Substitutions in a minibinder against Lsr2

The target is the nucleoid-associated protein Lsr2.

Target sequence: MAQKVKIILVDDLDEGEADETVRFALDGVSYEMDLSTANASKLRDALEPFVAKARKTSSGRASRGRAAAGRNQDSAQIRQWARENGYTVNSRGRIQAEIQEAYQKANS

Starting minibinder sequence: SEQERAARYLRMLLRAAAYMLIGVRNPGNPRVVRRARRGMERDIREMGPDSEAGRALRRLLDMFLESVRRRRAAQ

Computed backbone of the complex, before any changes:
Amino acid sequence: MAQKVKIILVDDLDEGEADETVRFALDGVSYEMDLSTANASKLRDALEPFVAKARKTSSGRASRGRAAAGRNQDSAQIRQWARENGYTVNSRGRIQAEIQEAYQKANS
Amino acid sequence: SEQERAARYLRMLLRAAAYMLIGVRNPGNPRVVRRARRGMERDIREMGPDSEAGRALRRLLDMFLESVRRRRAAQ
């Protein structure tokens, strides 16, 4: 049987044609919205000022942290803090739990 | 701090987006729609309706209500 399938993304808000899928997560739950460019822009414009302020303290290395599912920049900060506070720390790999606990206690 | 406040407001805005998505996919369920609407209204009051965050959440609420109205009309 020969069959052609045309996939049309439908905008979740107005049922028009969607141009993109916007993904976000909250409290470990992932959500996806199919949106036209216009509706995606409206959503992003509402969030952008707070995204920018929430990430202001991140250095230029933030892009890598997203891919690792962890906070690689947090790991680097923890290692630097640990070295400054007398702990023996590897330059890469997993940070020992006791160092992580000490960092959190000292910096919470 | 300003970063902590921004993160808190971002979390509230993302929660609003999640409820909006759930509500627009269930436009004929008045309890789902009402819960989403009332939650966003409460958060707007907590943020301050005239604040930057309150206005941003108001924009999301308006998008949500228009969406539900259109989707009900399409049924």
């Amino acid at each position: 049987m020969a069959q052609k399938v045309k996939i049309i993304l439908v905008d979740d808000l107005d049922e028009g044609e969607a141009d993109e899928t916007v993904r976000f997560a909250l409290d470990g739950v992932s959500y996806e919205m199919d949106l036209s460019t216009a509706n995606a822009s409206k959503l992003r414009d509402a969030l952008e000022p707070f995204v920018a302020k929430a990430r202001k303290t991140s250095s230029g290395r933030a892009s890598r942290g997203r891919a690792a599912a962890g906070r690689n920049q947090d790991s680097a900060q923890i290692r630097q803090w640990a070295r400054e506070n007398g702990y023996t720390v590897n330059s890469r790999g997993r940070i020992q739990a006791e160092i992580q606990e000490a960092y959190q206690k000292a910096n919470s | 701090s300003e970063q902590e406040r921004a993160a808190r407001y971002l979390r509230m805005l993302l929660r609003a987006a999640a409820y909006m998505l759930i509500g627009v996919r269930n436009p004929g369920n008045p309890r789902v729609v009402r819960r989403a609407r009332r939650g966003m209204e409460r958060d707007i009051r907590e943020m301050g309706p005239d604040s930057e965050a309150g206005r941003a959440l108001r924009r999301l609420l308006d998008m949500f209500l228009e969406s539900v109205r259109r989707r009900r009309a399409a049924q």

All structures and binding outcomes here are computed predictions, and none has been measured in an experiment.

The first step, A7E with L21V, gives a gain in predicted affinity. In the binder's first helix, Ala7 only grazes target Ala54, whereas the longer Glu7 rests against Ala54 and Arg55 and hydrogen-bonds to the Arg55 backbone. Binder Val21 keeps the leucine's contacts with target Tyr31 and Met33 but trades Asp12 for Phe24, a more natural partner for a nonpolar side chain. Either change could explain the gain, and both are carried forward.

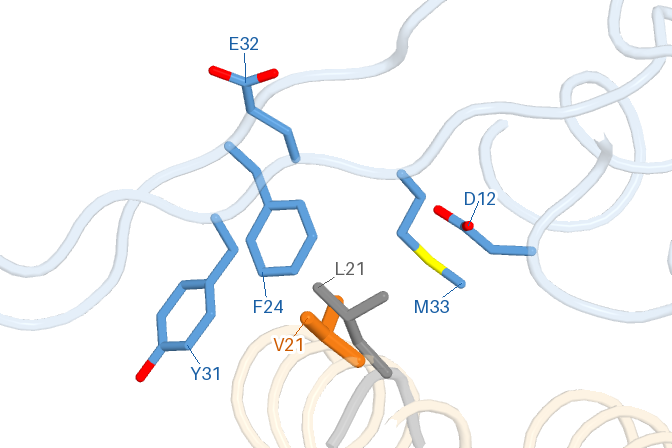
L21V near target Asp12, Phe24, Tyr31 and Met33, with the old side chain gray, the new one orange and target residues blue. Dashes in these pictures mark polar contacts in a single prediction; the text follows the consensus of the predictions, so the two can differ.

The next step, L10Q with A56K, is predicted to be strongly detrimental relative to the best design so far. The model cannot place this variant reliably. Binder Leu10 had lain against target Leu47, Phe50 and Val51, and Ala56, in the binder's third helix, against target Ala46. Both substitutions bring polar groups to a greasy surface, a likely cause of the loss.

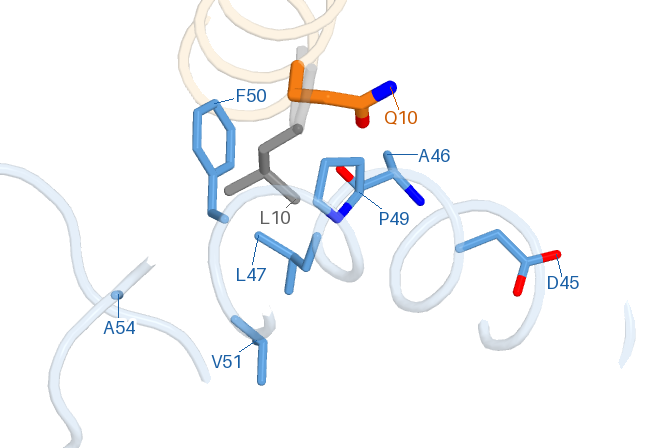
L10Q beside target Leu47, Phe50 and Val51.

In the Y9D and R71L mutant, modelled binding is enhanced. Binder Asp9 still touches target Phe50, as the tyrosine did. Near the end of the third helix, Leu71 gives up the arginine's salt bridge to target Glu15 and hydrogen bond to the Asp12 backbone, and instead lies along target Leu13, Asp14 and Glu15. Binder Met63 also gains target Leu13 and Asn39. Close nonpolar contact may be worth more here than an exposed charge pair. Both substitutions join the best design so far.

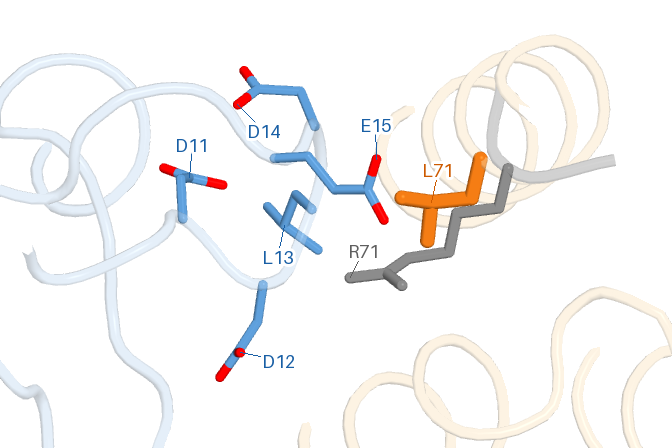
R71L against target Asp12, Leu13, Asp14 and Glu15.

With L10M and V21F, predicted binding comes out much weaker than for the best design so far. Binder Met10 keeps target Phe50 and Val51 but loses Leu47, while Phe21 exchanges target Phe24 for Glu32. Both side chains remain hydrophobic, which suggests that shape matters as well. The variant is set aside.

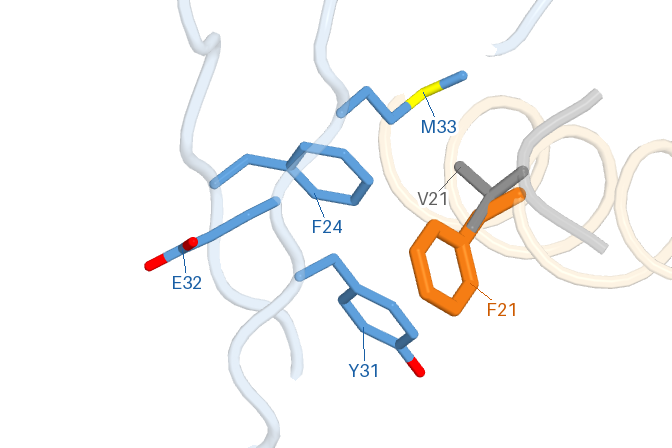
V21F among target Phe24, Tyr31, Glu32 and Met33.

The variant with R15I and M63I is at about parity in predicted affinity. Binder Ile15 settles against target Leu26, which the arginine hardly reached, while Ile63 keeps target Leu13 and Lys42 but loses Asn39. Binder Leu10 and Leu60 also slip off target Leu47 and Leu43, respectively. Gains and losses may cancel, and the best design so far stays unchanged.

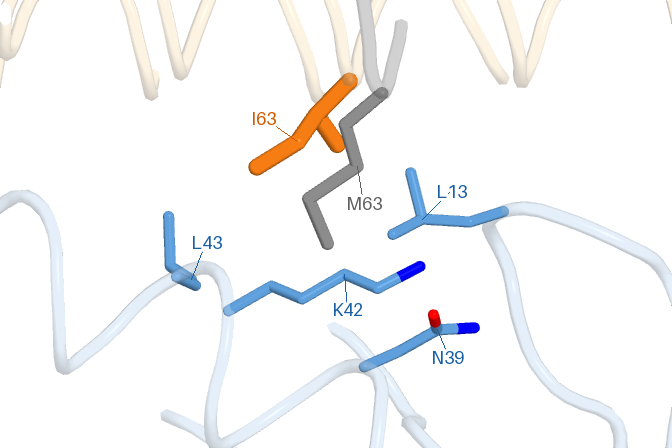
M63I near target Leu13, Asn39, Lys42 and Leu43.

For binding to Lsr2, G28E with L71R is computed to be detrimental. Binder position 28 lies in a loop and makes no lasting target contact as either residue. Arg71 recovers its salt bridge to target Glu15 but loses the leucine's contacts with Leu13 and Asp14, and binder Met63 lets go of target Leu13 and Asn39. This supports leucine at 71, although an indirect effect of the loop substitution cannot be excluded.

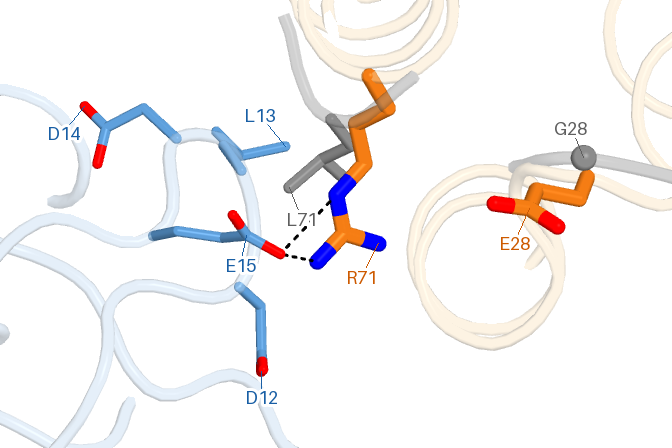
L71R and G28E, with target Asp12, Leu13, Asp14 and Glu15.

The A56W and L71E mutant has greatly diminished predicted binding, and no dependable complex emerges. Tryptophan probably needs more room than binder Ala56 has opposite target Ala46. Binder Glu71, meanwhile, would put a negative charge beside target Asp14 and Glu15, where leucine sat without repulsion. Either could be enough.

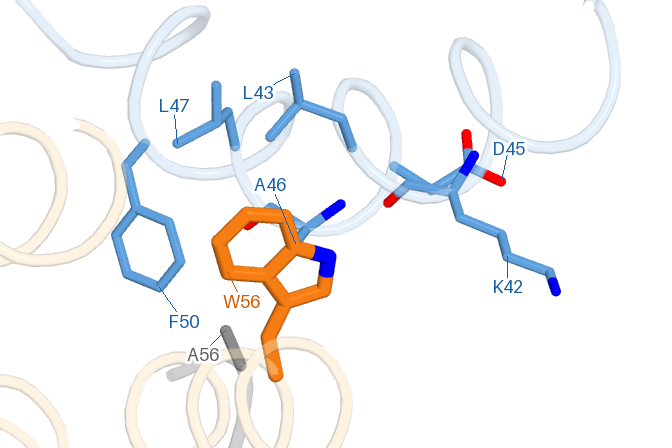
A56W near target Ala46, Leu47 and Phe50, with the variant laid onto the earlier design's pose.

With A18W and A56F, binding is expected to be far weaker than for the best design so far. The two binder alanines had touched target Tyr31 and Ala46, respectively, and the new variant's placement is uncertain. An alanine in contact often marks a spot where the chains approach closely, so large rings may hold them apart.

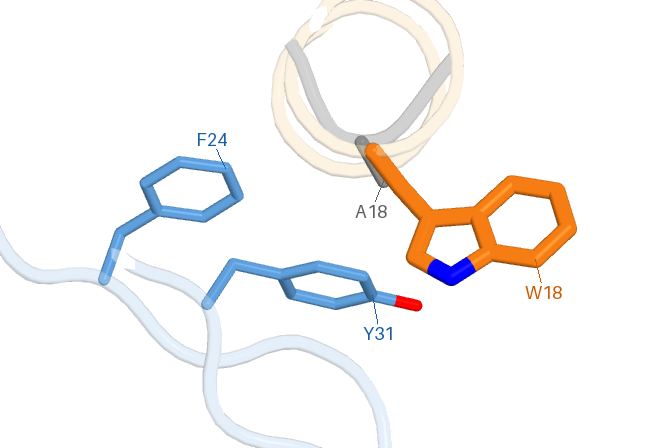
A18W beside target Phe24 and Tyr31, with the variant laid onto the earlier design's pose.

Combining Q3L and L13N brings a large loss of predicted affinity. Binder Gln3 had touched target Ala54 and Arg55, but Leu3 finds no steady partner. Binder Asn13 keeps target Phe50 and loses Leu47, leaving a polar amide on a hydrophobic patch. The salt bridge from binder Glu2 to target Lys53 and the Glu7 hydrogen bond also disappear, suggesting that the start of the first helix loosens.

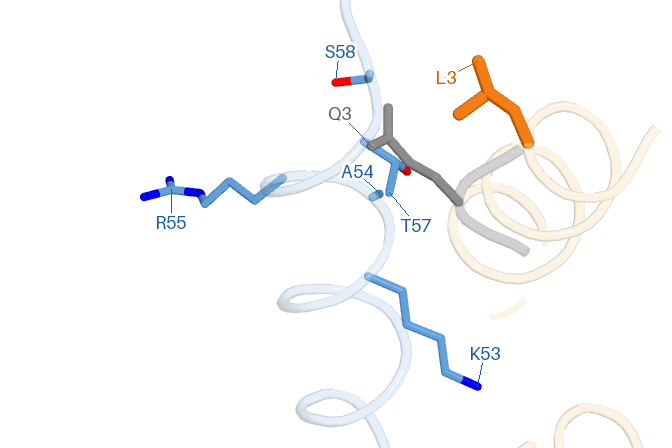
Q3L near target Lys53, Ala54, Arg55 and Thr57.

The pairing of L13R and R59E is predicted to be highly detrimental. Binder Arg13 keeps target Leu47 and Phe50, adds Pro49 and hydrogen-bonds to the Ala46 backbone. Binder Glu59 loses the arginine's faint contact with target Asp45 and Ala46, and the Glu2 salt bridge goes again. The added contacts at position 13 do not explain the result, but the cost of partly burying a charge might, as might an acid brought near target Asp45.

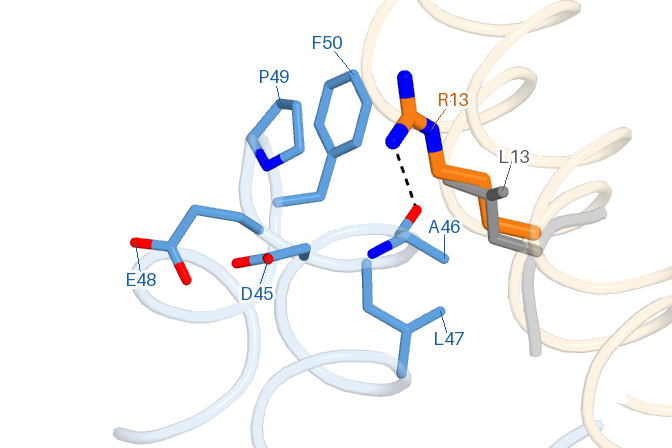
L13R beside target Ala46, Leu47, Pro49 and Phe50.

For the L13A and L71R mutant, modelled binding is diminished. Binder Ala13 still touches target Phe50 but no longer reaches Leu47. Arg71 again bonds to target Glu15 and the Asp12 backbone, at the expense of contact with target Leu13 and Asp14. The loss is milder than with asparagine or arginine at binder position 13, hinting that a small nonpolar residue is better tolerated there than a polar one, though the accompanying substitutions differ.

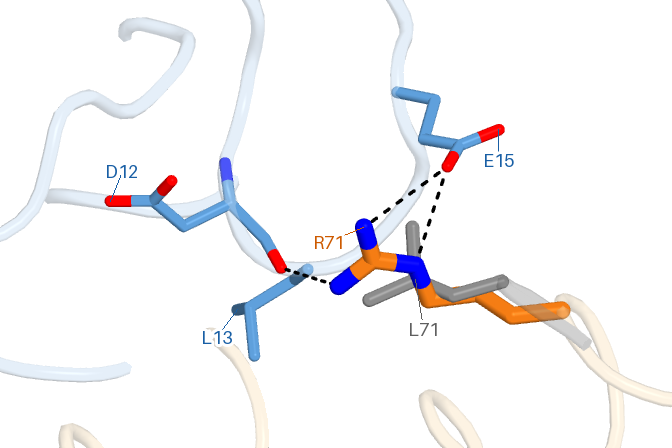
L71R near target Asp12, Leu13 and Glu15, with the old binder laid onto the new pose.

With Q3E and A53F, computed binding falls well below that of the best design so far. Binder Glu3 moves from target Ala54 and Arg55 to Thr57, while binder Glu2 and Glu7 lose target Lys53 and Ala54, respectively. In the third helix, Phe53 touches target Phe50 just as alanine did. The ring finds no new partner, and its bulk may displace the neighboring helix.

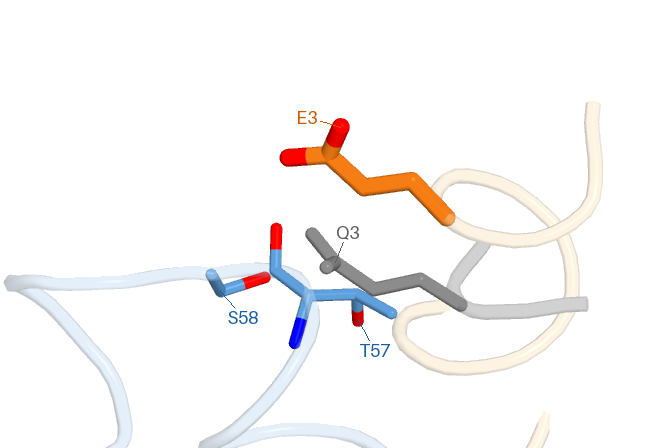
Q3E near target Thr57 and Ser58, with the old binder laid onto the new pose.

The variant carrying R15D and A56V shows a steep drop in predicted affinity. Binder Asp15 makes contact with target Leu26, a poor chemical match for a carboxylate. Val56 adds target Phe50 to Ala46, but binder Leu60 loses target Leu43 and Ala46, and Leu10 loses Leu47. Even this modest enlargement at position 56 may lift the surrounding leucines off the target.

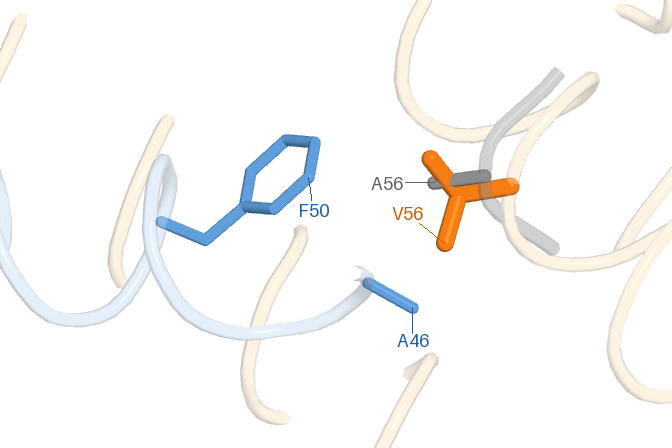
A56V against target Ala46 and Phe50.

For target binding, R59V with L60N is expected to be severely detrimental. Binder Val59 has no lasting contact, though the arginine had little to lose. Asn60 only brushes target Leu43 and Ala46, which the leucine covered, and binder Met63 loses target Leu13 and Asn39. The missing hydrophobic side chain at 60 is the likelier cause.

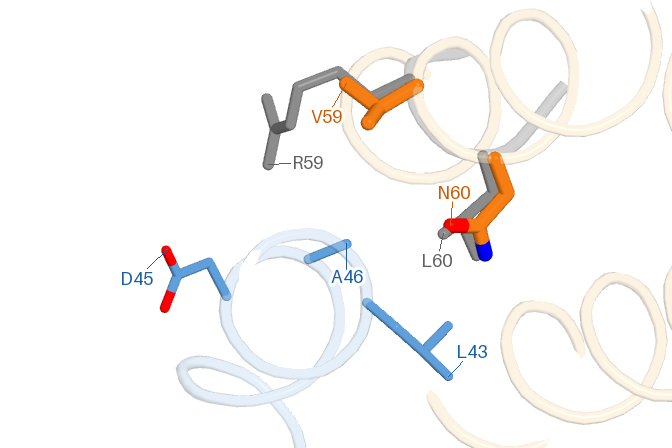
L60N and R59V near target Leu43, Asp45 and Ala46.

In the A53H and L71I mutant, predicted binding is sharply diminished, and the model settles on no trustworthy arrangement. Histidine puts a larger, polar ring where binder Ala53 met target Phe50. Isoleucine at binder position 71 remains nonpolar but branches closer to the backbone, so it may fit target Leu13, Asp14 and Glu15 differently. Their effects cannot be separated.

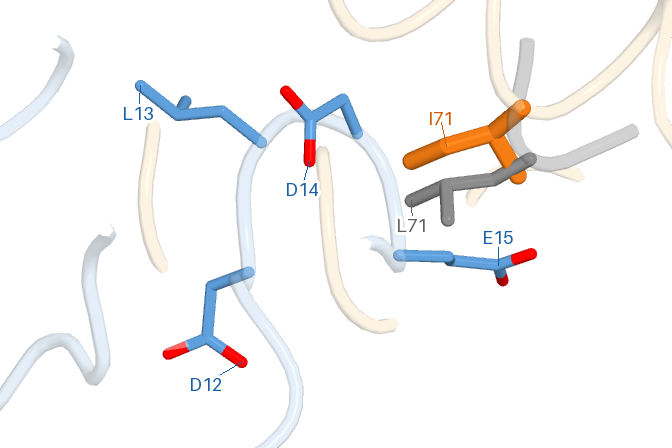
L71I beside target Asp12, Leu13, Asp14 and Glu15.

With L14N and L71I, modelled binding is much weaker than for the best design so far, again without a reliable complex. Binder Leu14 had rested against target Phe24, and asparagine offers that ring far less nonpolar surface. Since Ile71 is also present, in place of the leucine that lay along target residues 13 to 15, neither substitution can be singled out.

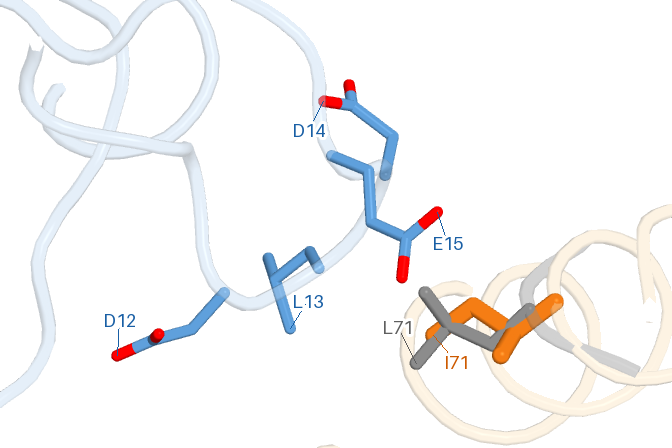
L71I near target Asp12, Leu13, Asp14 and Glu15, with the variant laid onto the earlier design's pose.

Together, L14E and R25M produce a large loss of predicted affinity and leave the binding geometry unresolved. Binder Glu14 would bring a charge to target Phe24. Met25 cannot reproduce the side-chain hydrogen bonding of arginine, and binder Arg25 had bonded to the backbone of target Glu32. Both changes plausibly weaken the first helix's hold on the target's strands.

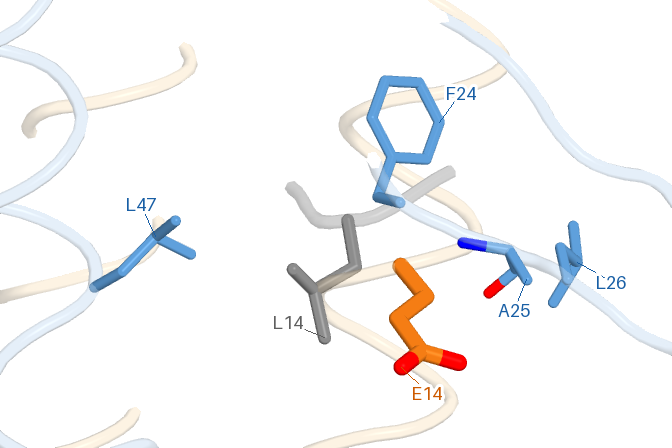
L14E near target Phe24, Leu26 and Leu47.

The step that makes A18D and S67R is predicted to be very detrimental, with no clear placement of the binder. Aspartate puts a charge where binder Ala18 touched target Tyr31. Binder Ser67 had nestled against target Leu13 and hydrogen-bonded to its backbone, a close fit that the much longer arginine is unlikely to preserve, despite the acidic target residues nearby.

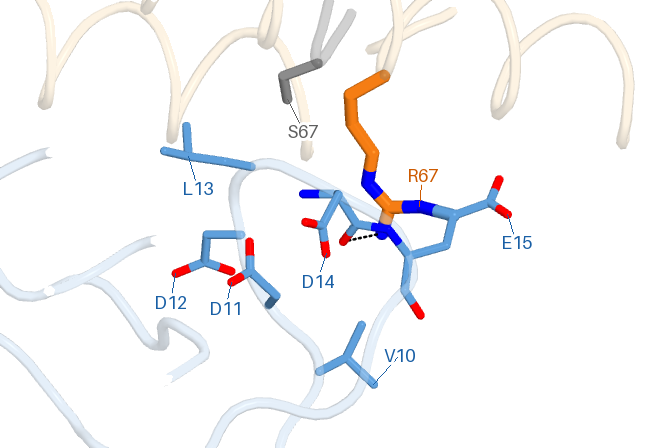
S67R beside target Asp12, Leu13, Asp14 and Glu15.

The best design overall carries A7E, Y9D, L21V and R71L. It is predicted to bind far better than the starting design, and its interface is modelled with confidence.

Final sequence: SEQERAERDLRMLLRAAAYMVIGVRNPGNPRVVRRARRGMERDIREMGPDSEAGRALRRLLDMFLESVRRLRAAQ

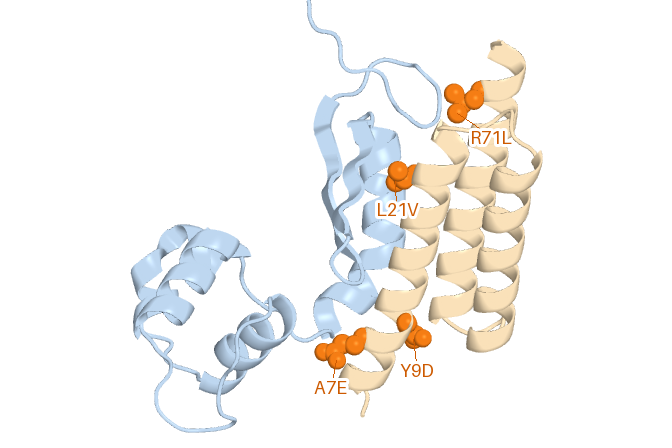
The final complex, with the target pale blue, the binder pale orange and side chains that differ from the start as orange spheres.

Because the substitutions come in pairs, the preference at any one position is an inference. The predictions favor a well-fitted hydrophobic center, with binder Leu10, Leu13 and Leu60 covering the target helix at Leu43, Ala46, Leu47, Phe50 and Val51. Binder Leu14, Ala17, Ala18 and Val21 cover the strand residues Phe24, Tyr31 and Met33. Variants that introduce polar or charged side chains at these positions are all predicted to bind more weakly.

Where the chains approach closely, the predictions favor small residues: alanine at binder positions 18, 53 and 56, valine over phenylalanine at 21, and serine at 67. Along the target loop from Leu13 to Glu15, they favor leucine at binder position 71, even over an arginine that forms a salt bridge. Polar contacts appear best placed at the edges, with binder Glu2 at target Lys53, Gln3 and Glu7 at Ala54 and Arg55, Arg11 at Asp27, and Arg25 at the Glu32 backbone. The changes to avoid, on these predictions, are charge in the hydrophobic center, bulk at the close-fitting alanines, and new contacts that cost the central leucines their own.